# Designing a minibinder against a bacterial Hsp90 activator homologue

Let's begin with an arginine. It sat on a strand of our target, among leucines, serines and threonines, offering a partner both a positive charge and a long stem to lie against. The target was a bacterial protein containing an Activator of Hsp90 ATPase homologue 1/2-like C-terminal domain.

Here was its sequence: MPGERRVDESPSGGGGSVLPLRRPPIRQSTTVRSDLDHVFTTFVRTIGVWWPLQPMSIGGDRARTVTIDEYTGGRVFETWDDGTTAEWGRLAVWEPPNRFVMSWLNTPEPTEVELAFTSLGPALTRVSVEHRGWERLSEDQLREDCAAPGGYSSGAYSNGWAAALAASVAVIESTLT

And here was the starting binder, 63 residues long: SKLEKQIDKFIDVILELVKEKKEHSEEYKEGYISKEELKKRVDQAEKEGILAIEYLAEFLKSQ

Here is the predicted structure of the unmutated complex.
């Protein structure tokens, strides 16, 4: 997802000459067989292990890990083989163990991602993603960034979030503490 | 009380899942998602609801 943007993201500024249509957020969810605190903490601290950096990264084969600075205003960024960092966004909301919200800068206009964690039981946690702000993108921008069939809500971004959540389950459930 | 808190959590989860299913249905009607994608999302929400019900049932039996 971060590495799916085309180069040269110089968006043209435009006035509000057309009222934007509603564009629903991408919503994906999964369940993890562990308690809320463990799922939240492990999700955040092992993202560099489970996030599918190939192909979902800015640096491609140079990307080695992902880090979340765990505070409001903290960065979310990938680190490459030479130590260079590329920022995905920053935390607008940091409310452990329940949720965090980050800006998502790898779209032609900034979008926003919310991760929410809900206890369904003492050893069962729901993890949900809401990726919103698609109204800011033009149809051409959506076509370029969501080129896979199904558009943004049924295409590459939605499928990418589903894959990332699935990868997180495998790692979190294997790292009980 | 622990019982009241667990029931409140269950109710909140179910209400959120119902709300999400309604939103998915509207997105399908408006042409934003395919029928196949709608089915996937509804099936996931129903799976999560079943898991929540099973937890509540086990909790109540342990009281």
């Amino acid at each position: 997802m971060p590495g799916e943007r085309r180069v040269d993201e110089s968006p043209s500024g435009g006035g509000g000459s057309v009222l934007p249509l509603r564009r629903p957020p991408i919503r994906q969810s999964t369940t993890v067989r562990s308690d809320l605190d463990h799922v939240f903490t492990t999700f955040v601290r092992t993202i560099g292990v489970w996030w599918p950096l190939q192909p979902m990264s800015i640096g491609g084969d140079r990307a080695r890990t992902v880090t979340i600075d765990e505070y409001t205003g903290g960065r979310v960024f990938e680190t490459w083989d030479d130590g260079t960092t590329a920022e995905w966004g920053r935390l607008a909301v940091w409310e452990p163990p329940n949720r965090f919200v980050m800006s998502w800068l790898n779209t032609p206009e900034p979008t926003e991602v919310e991760l929410a964690f809900t206890s369904l039981g003492p050893a069962l946690t729901r993890v949900s993603v809401e990726h919103r702000g698609w109204e800011r993108l033009s149809e051409d921008q959506l076509r370029e960034d969501c080129a896979a069939p199904g558009g943004y809500s049924s295409g590459a971004y939605s499928n990418g979030w589903a894959a990332a959540l699935a990868a997180s389950v495998a790692v979190i459930e294997s790292t009980l503490t | 009380s622990k019982l009241e808190k667990q029931i409140d959590k269950f109710i909140d989860v179910i209400l959120e899942l119902v709300k999400e299913k309604k939103e998915h249905s509207e997105e399908y009607k408006e042409g934003y998602i395919s029928k196949e994608e709608l089915k996937k999302r509804v099936d996931q929400a129903e799976k999560e609801g079943i898991l929540a019900i099973e937890y509540l049932a086990e909790f109540l039996k342990s009281q």

That arginine was the target's Arg126. The binder presented two helices and their connecting loop, with glutamates meeting Arg126, Arg27 and Arg22, and hydrophobic side chains meeting the target's Leu120 and Leu124.

Every structure and outcome here came from computation, with no assay behind it. Each design was built from, and compared with, the best so far, which I'll call the reference.

## 1. Glutamate in place of Ala52

In terms of predicted binding, glutamate in place of the binder's Ala52 was a large step backward from the reference. This alanine, on the second helix, had no steady contact with the target, yet the variant could not be docked reliably. Perhaps a long, charged side chain had no room near the target's Leu120 and Leu124.

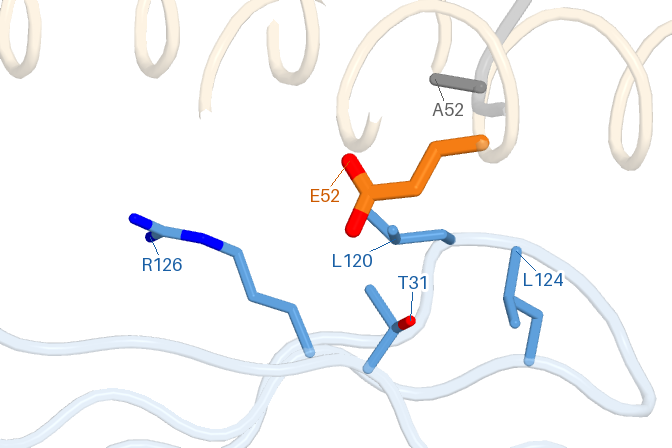
Glutamate (orange) in place of Ala52 (gray), laid onto the earlier pose, with target residues Thr31, Leu120, Leu124 and Arg126 in blue. These views use one predicted model apiece and draw its polar contacts as dashes; a bond that most other predictions lack is treated as absent in the text.

## 2. Threonine in place of Ala52

Threonine in place of the same alanine appeared highly detrimental to predicted binding. Again, no trustworthy complex emerged. Threonine is uncharged, so charge could not explain both results. Both replacements were larger and more polar than alanine, suggesting a tight, nonpolar spot.

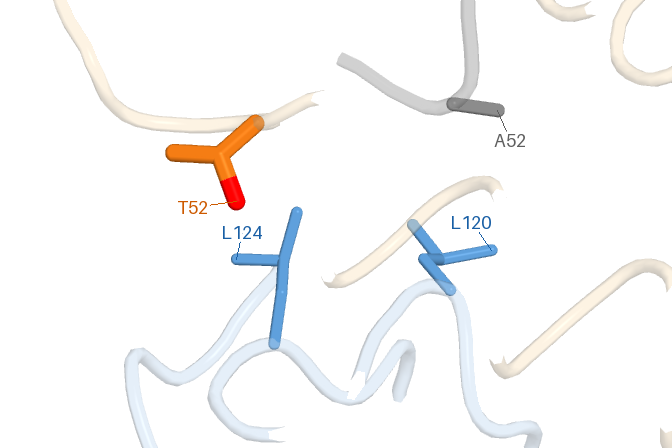
Threonine in place of Ala52, laid onto the earlier pose, with the target's Leu120 and Leu124.

## 3. Lysine in place of Tyr32

With lysine in place of the binder's Tyr32, predicted affinity fell sharply. This loop tyrosine had rested against the target's Arg22 and Pro24 and hydrogen-bonded to the Arg22 backbone, while its own backbone bonded to the target's Ser153. With lysine, the binder's position became uncertain. Presumably the flat ring was missed, and a positive charge was unwelcome beside an arginine.

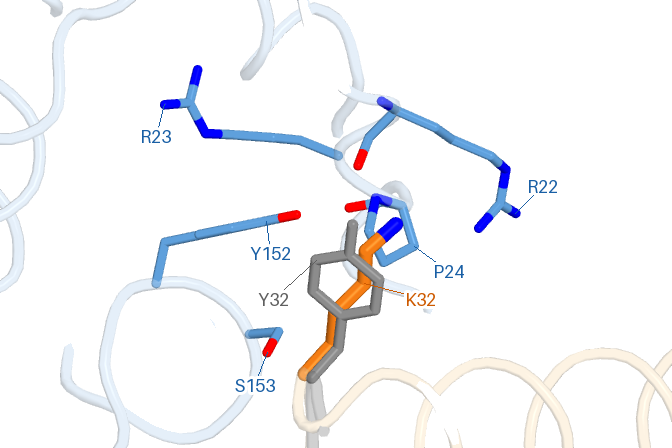
Lysine in place of Tyr32, laid onto the earlier pose, with the target's Arg22, Arg23, Pro24, Tyr152 and Ser153.

## 4. Phenylalanine in place of Tyr32

Next came phenylalanine in place of Tyr32, and predicted binding was enhanced. The ring still lay against the target's Arg22 and Pro24, and the backbone bond to Ser153 survived. The hydrogen bond to Arg22 left with the hydroxyl. I took the ring to be the useful part, though the contacts did not explain the gain. This became the reference.

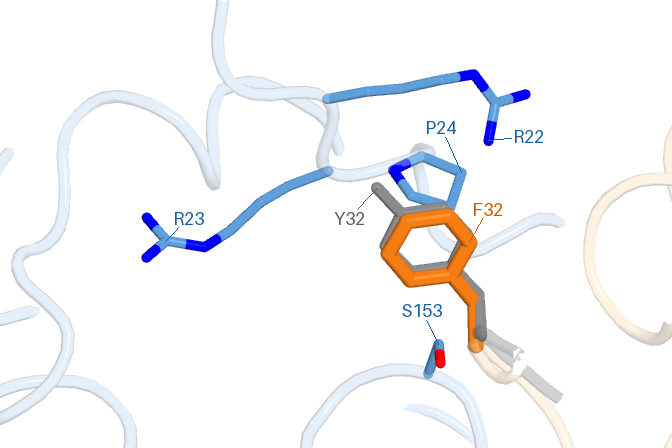
Phenylalanine in place of Tyr32, with the target's Arg22, Arg23, Pro24 and Ser153.

## 5. Serine in place of Glu23

The predicted effect of serine in place of the binder's Glu23 was neutral. From the first helix, the glutamate had formed a salt bridge with the target's Arg27, which serine only grazed. The binder's Tyr55 also lost a hydrogen bond to the target's Ala123 backbone. The bridge seemed dispensable, perhaps because the binder's Glu27 also served Arg27. The reference stood.

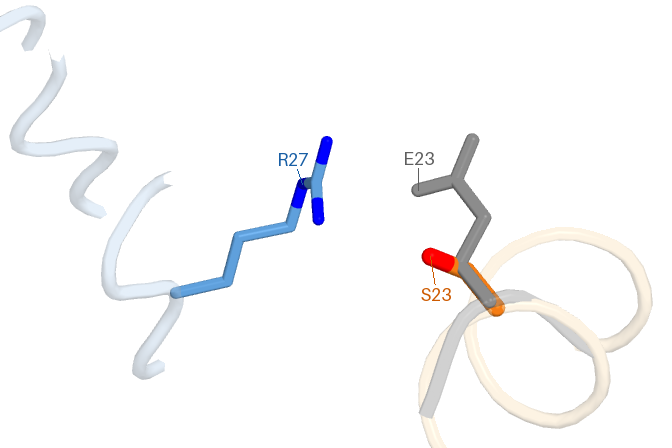
Serine in place of Glu23, with the target's Arg27.

## 6. Tyrosine in place of Glu23

Against the reference, tyrosine in place of Glu23 was predicted to bind more weakly. No dependable arrangement was found. Since serine had given up the same salt bridge harmlessly, the ring's bulk was the likelier problem.

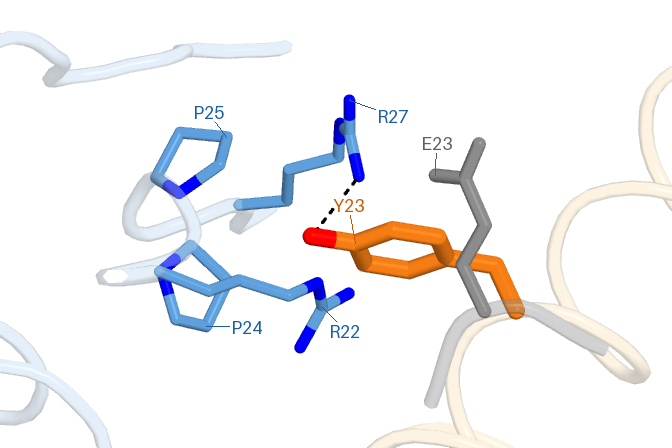
Tyrosine in place of Glu23, with the target's Arg22, Pro24, Pro25 and Arg27.

## 7. Proline in place of Leu51, phenylalanine in place of Tyr55

In terms of predicted binding, proline in place of the binder's Leu51, with phenylalanine in place of its Tyr55, was a major setback. The leucine had touched the target's Thr31 and Leu124. The tyrosine had covered Gly121, Pro122 and Leu124 and bonded to the Ala123 backbone. The variant had no convincing placement. Proline could have disrupted the second helix, but the two changes could not be separated.

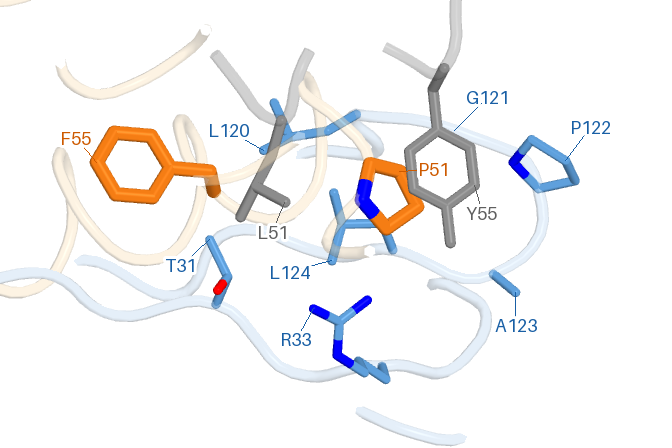
Proline and phenylalanine in place of Leu51 and Tyr55, laid onto the earlier pose, with the target's Thr31, Arg33 and Leu120 through Leu124.

## 8. Aspartate in place of Leu51, phenylalanine in place of Tyr55

Aspartate in place of Leu51, again with phenylalanine in place of Tyr55, appeared very damaging to predicted binding. The complex was again too uncertain to read. The pair removed a hydrophobic side chain and a hydroxyl from the same patch, and either loss, or their combination, could have been responsible.

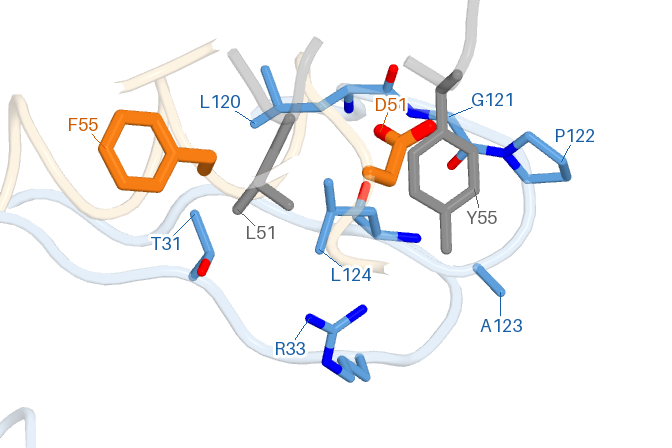
Aspartate and phenylalanine in place of Leu51 and Tyr55, laid onto the earlier pose, with the target's Thr31, Arg33 and Leu120 through Leu124.

## 9. Lysine in place of Glu48

When the binder carried lysine in place of Glu48, its expected affinity dropped steeply. From the second helix, this glutamate had hydrogen-bonded to the target's Ser29, lain against Thr31 and formed a salt bridge with Arg126. Lysine left no credible binding mode, plausibly because reversing the charge turned attraction into repulsion.

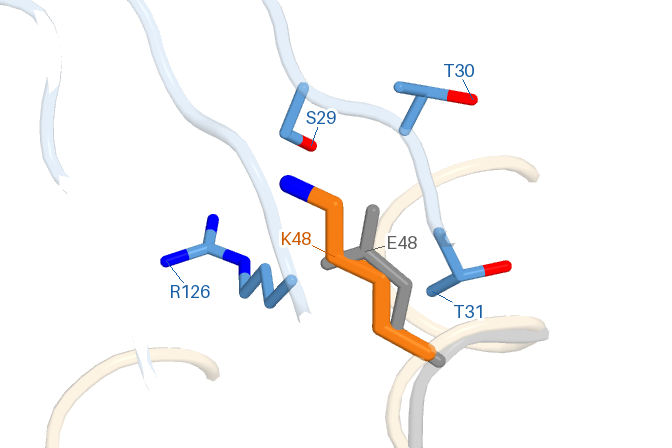
Lysine in place of Glu48, laid onto the earlier pose, with the target's Ser29, Thr30, Thr31 and Arg126.

## 10. Phenylalanine in place of Val13

We come to phenylalanine in place of the binder's Val13, which greatly enhanced predicted binding. The valine, on the first helix, had touched only the target's Leu120. The ring reached Arg126 as well, probably filling space that valine left open; aromatic faces suit both leucine and arginine.

Elsewhere, the binder's Gln6 and Gln44 gained hydrogen bonds to the target's backbone at Leu120 and Ser29, and its Lys40 gained one to Asn159. Its Glu23 and Glu37 lost their links to the target's Arg27 and Gln28. This became the reference.

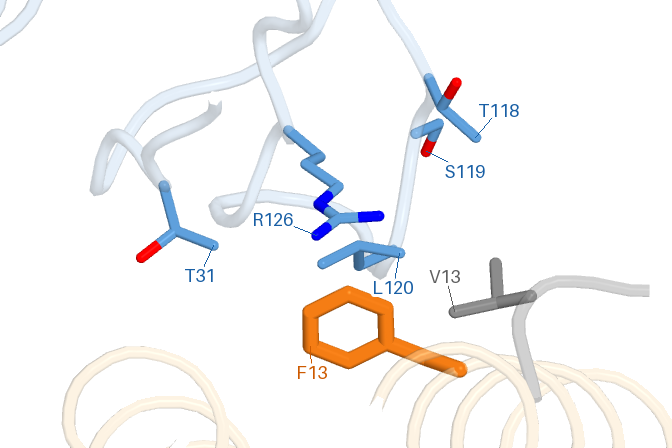
Phenylalanine in place of Val13, with the target's Thr31, Thr118, Ser119, Leu120 and Arg126.

## 11. Leucine in place of Ala45, aspartate in place of Leu51

The predicted effect of leucine in place of the binder's Ala45, with aspartate in place of its Leu51, was positive. The alanine had made no lasting target contact, and the new leucine just brushed the target's Ser29 and Arg126. Leu51 had by now only skimmed the target's Thr31 and Arg33, whereas aspartate hydrogen-bonded to Thr31.

The binder's Lys9 also gained a bond to the target's Ser119, and Glu23 recovered its salt bridge, while Lys40 lost its bond. Neither change could take sole credit, but aspartate was evidently acceptable in this setting, unlike that of design 8. Both were carried into the new reference.

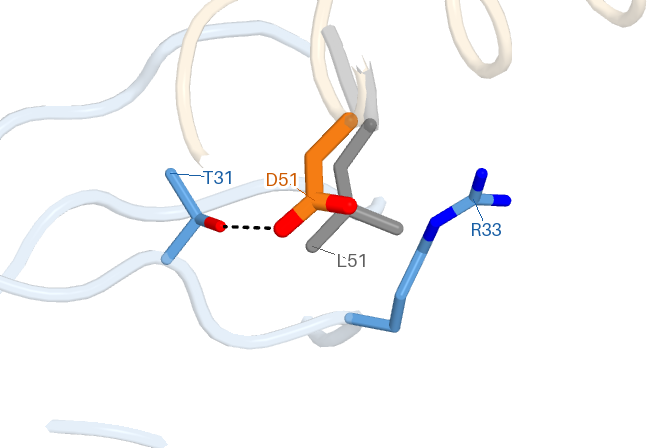
Aspartate in place of Leu51, with the target's Thr31 and Arg33.

## 12. Threonine in place of Ser34, leucine in place of Asp51

Against the reference, threonine in place of the binder's Ser34, with leucine in place of its Asp51, was predicted to be equivalent. The loop threonine kept the backbone bond to the target's Ser154 and added packing there. Leucine traded the Thr31 hydrogen bond for contact with the target's Arg33 and Leu124, while the binder's Glu58 lost its salt bridge to Arg33. Position 51 seemed to accept either chemistry, unless the changes offset each other. Neither was kept.

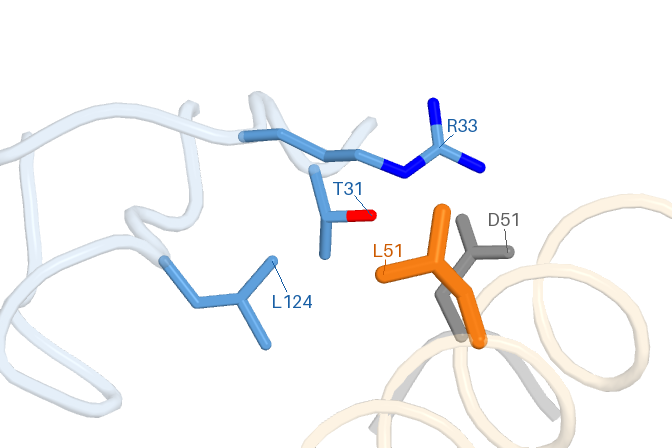
Leucine in place of Asp51, with the target's Thr31, Arg33 and Leu124.

## 13. Leucine in place of Tyr55

In terms of predicted binding, leucine in place of the binder's Tyr55 was neither a gain nor a loss. Leucine still touched the target's Gly121, Ala123 and Leu124, but gave up Arg33, Pro122 and the hydrogen bond to Ala123. The binder's Asp51 and Glu54 took over from Glu58 in pairing with Arg33, possibly compensating. The hydroxyl was apparently not essential here, and the reference stayed.

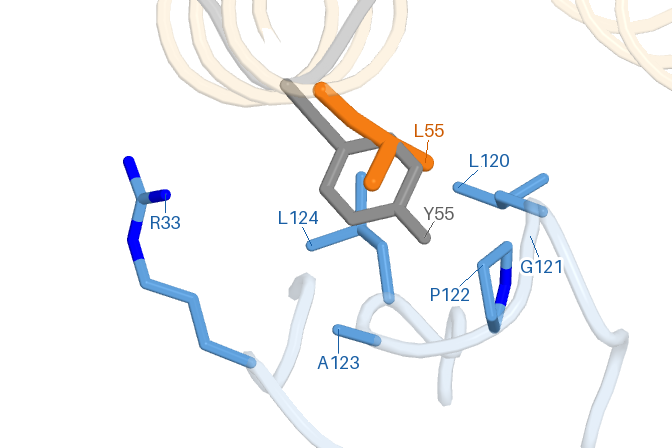
Leucine in place of Tyr55, with the target's Arg33 and Leu120 through Leu124.

## 14. Methionine in place of Lys9

Methionine in place of the binder's Lys9 appeared inconsequential for predicted binding. This first-helix lysine had bonded to the target's Ser119 and leaned on Leu120. Methionine lay against both without the bond, suggesting that a long, flexible chain was enough. The reference kept its lysine.

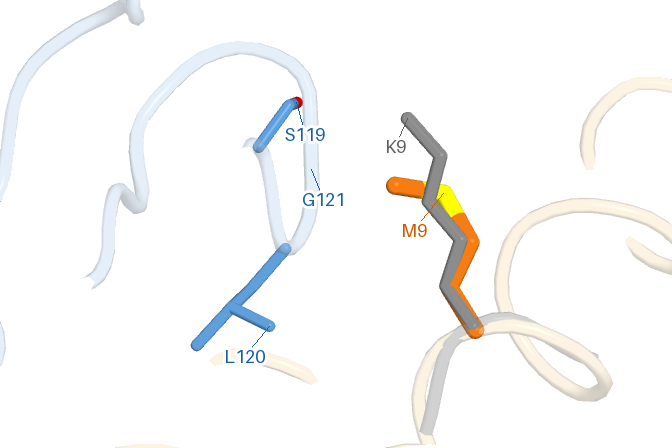
Methionine in place of Lys9, with the target's Ser119, Leu120 and Gly121.

## 15. Asparagine in place of Glu37, lysine in place of Arg41

With asparagine in place of the binder's Glu37 and lysine in place of its Arg41, predicted affinity fell a long way. Early in the second helix, the glutamate had touched the target's Ser154 and hydrogen-bonded to Ser158, and the arginine had bonded to the Ser153 backbone. Neither replacement held a steady contact, and the binder shifted on the target. Both were shorter and may have lacked the reach, though their shares of the loss were unknown.

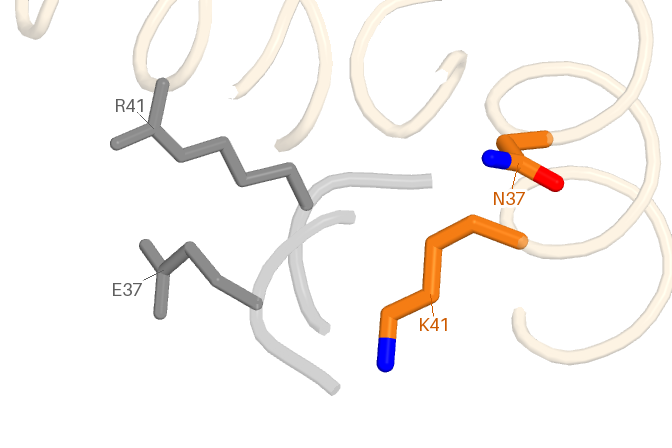
Asparagine and lysine in place of Glu37 and Arg41, with the old binder laid onto the new pose and no target residue close enough to draw.

## 16. Methionine in place of Glu58

Now consider methionine in place of the binder's Glu58, which greatly diminished predicted binding. Late in the second helix, the glutamate had paired with the target's Arg33, and the variant could not be placed with any certainty. That bridge had vanished harmlessly in designs 12 and 13, however, so the contacts did not fully explain this result.

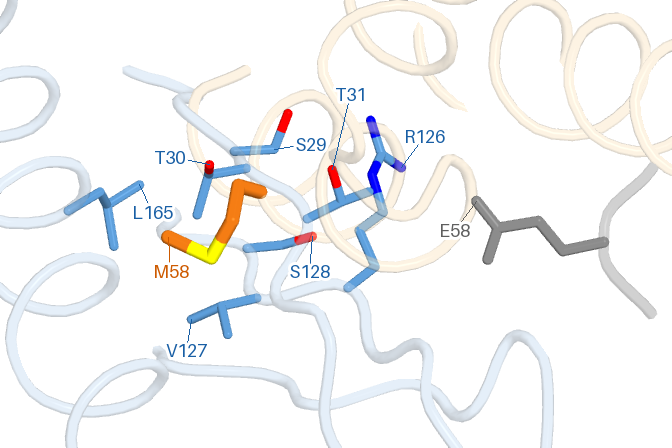
Methionine in place of Glu58, laid onto the earlier pose, with the target's Ser29 through Thr31, Arg126 through Ser128, and Leu165.

## 17. Aspartate in place of Glu20

The predicted effect of aspartate in place of the binder's Glu20 was strongly negative. From the first helix, the glutamate had formed a salt bridge with the target's Arg126. Aspartate kept the charge, yet gave no reliable complex. Being one carbon shorter, it may have fallen short of the arginine, and it also suits helices less well.

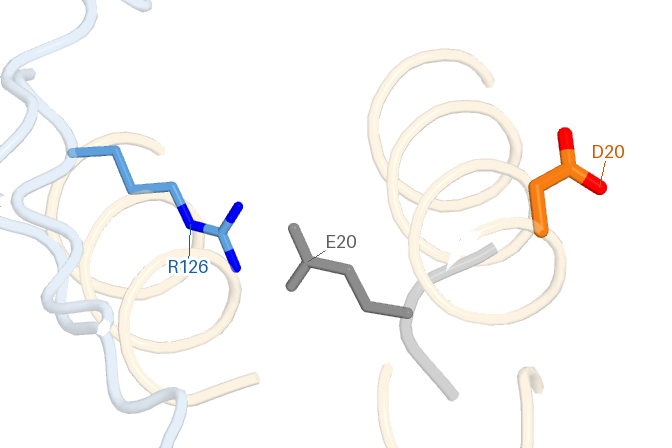
Aspartate in place of Glu20, laid onto the earlier pose, with the target's Arg126.

## What this target wanted

The best overall was design 11, carrying Phe13, Phe32, Leu45 and Asp51. Its interface was modelled with confidence, and it was predicted to bind far better than the starting design.

Here was its sequence: SKLEKQIDKFIDFILELVKEKKEHSEEYKEGFISKEELKKRVDQLEKEGIDAIEYLAEFLKSQ

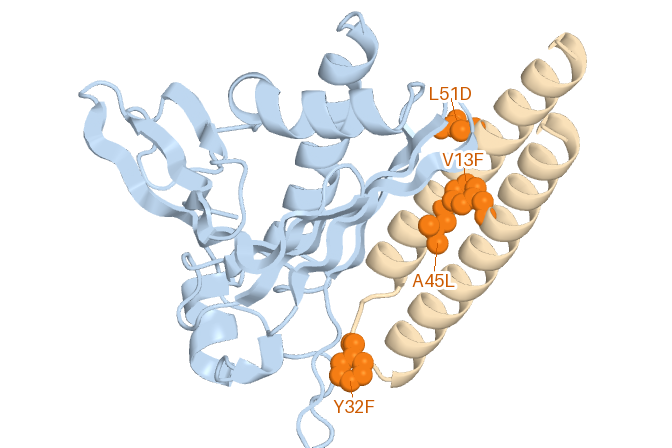
The final complex, with the target pale blue, the binder pale orange and the side chains that differ from the start as orange spheres.

That brings us back to the target's Arg126. The predictions favored surrounding it with glutamates at binder positions 20 and 48, and a phenylalanine at 13 that also covered the target's Leu120. They favored another phenylalanine at binder position 32, against the target's Arg22 and Pro24. They also favored keeping the binder's long, charged Glu37 and Arg41 by the target's Ser153, Ser154 and Ser158, its Glu58 near Arg33, and its small Ala52.

Other binder positions looked more forgiving: lysine or methionine at 9, glutamate or serine at 23, tyrosine or leucine at 55, and, depending on context, aspartate or leucine at 51.

The predictions argued against lysine at 32 or 48, a shorter acid at 20, a bulky ring at 23, larger polar residues at 52 and methionine at 58. They also disfavored shortening 37 and 41 together, or pairing phenylalanine at 55 with proline or aspartate at 51.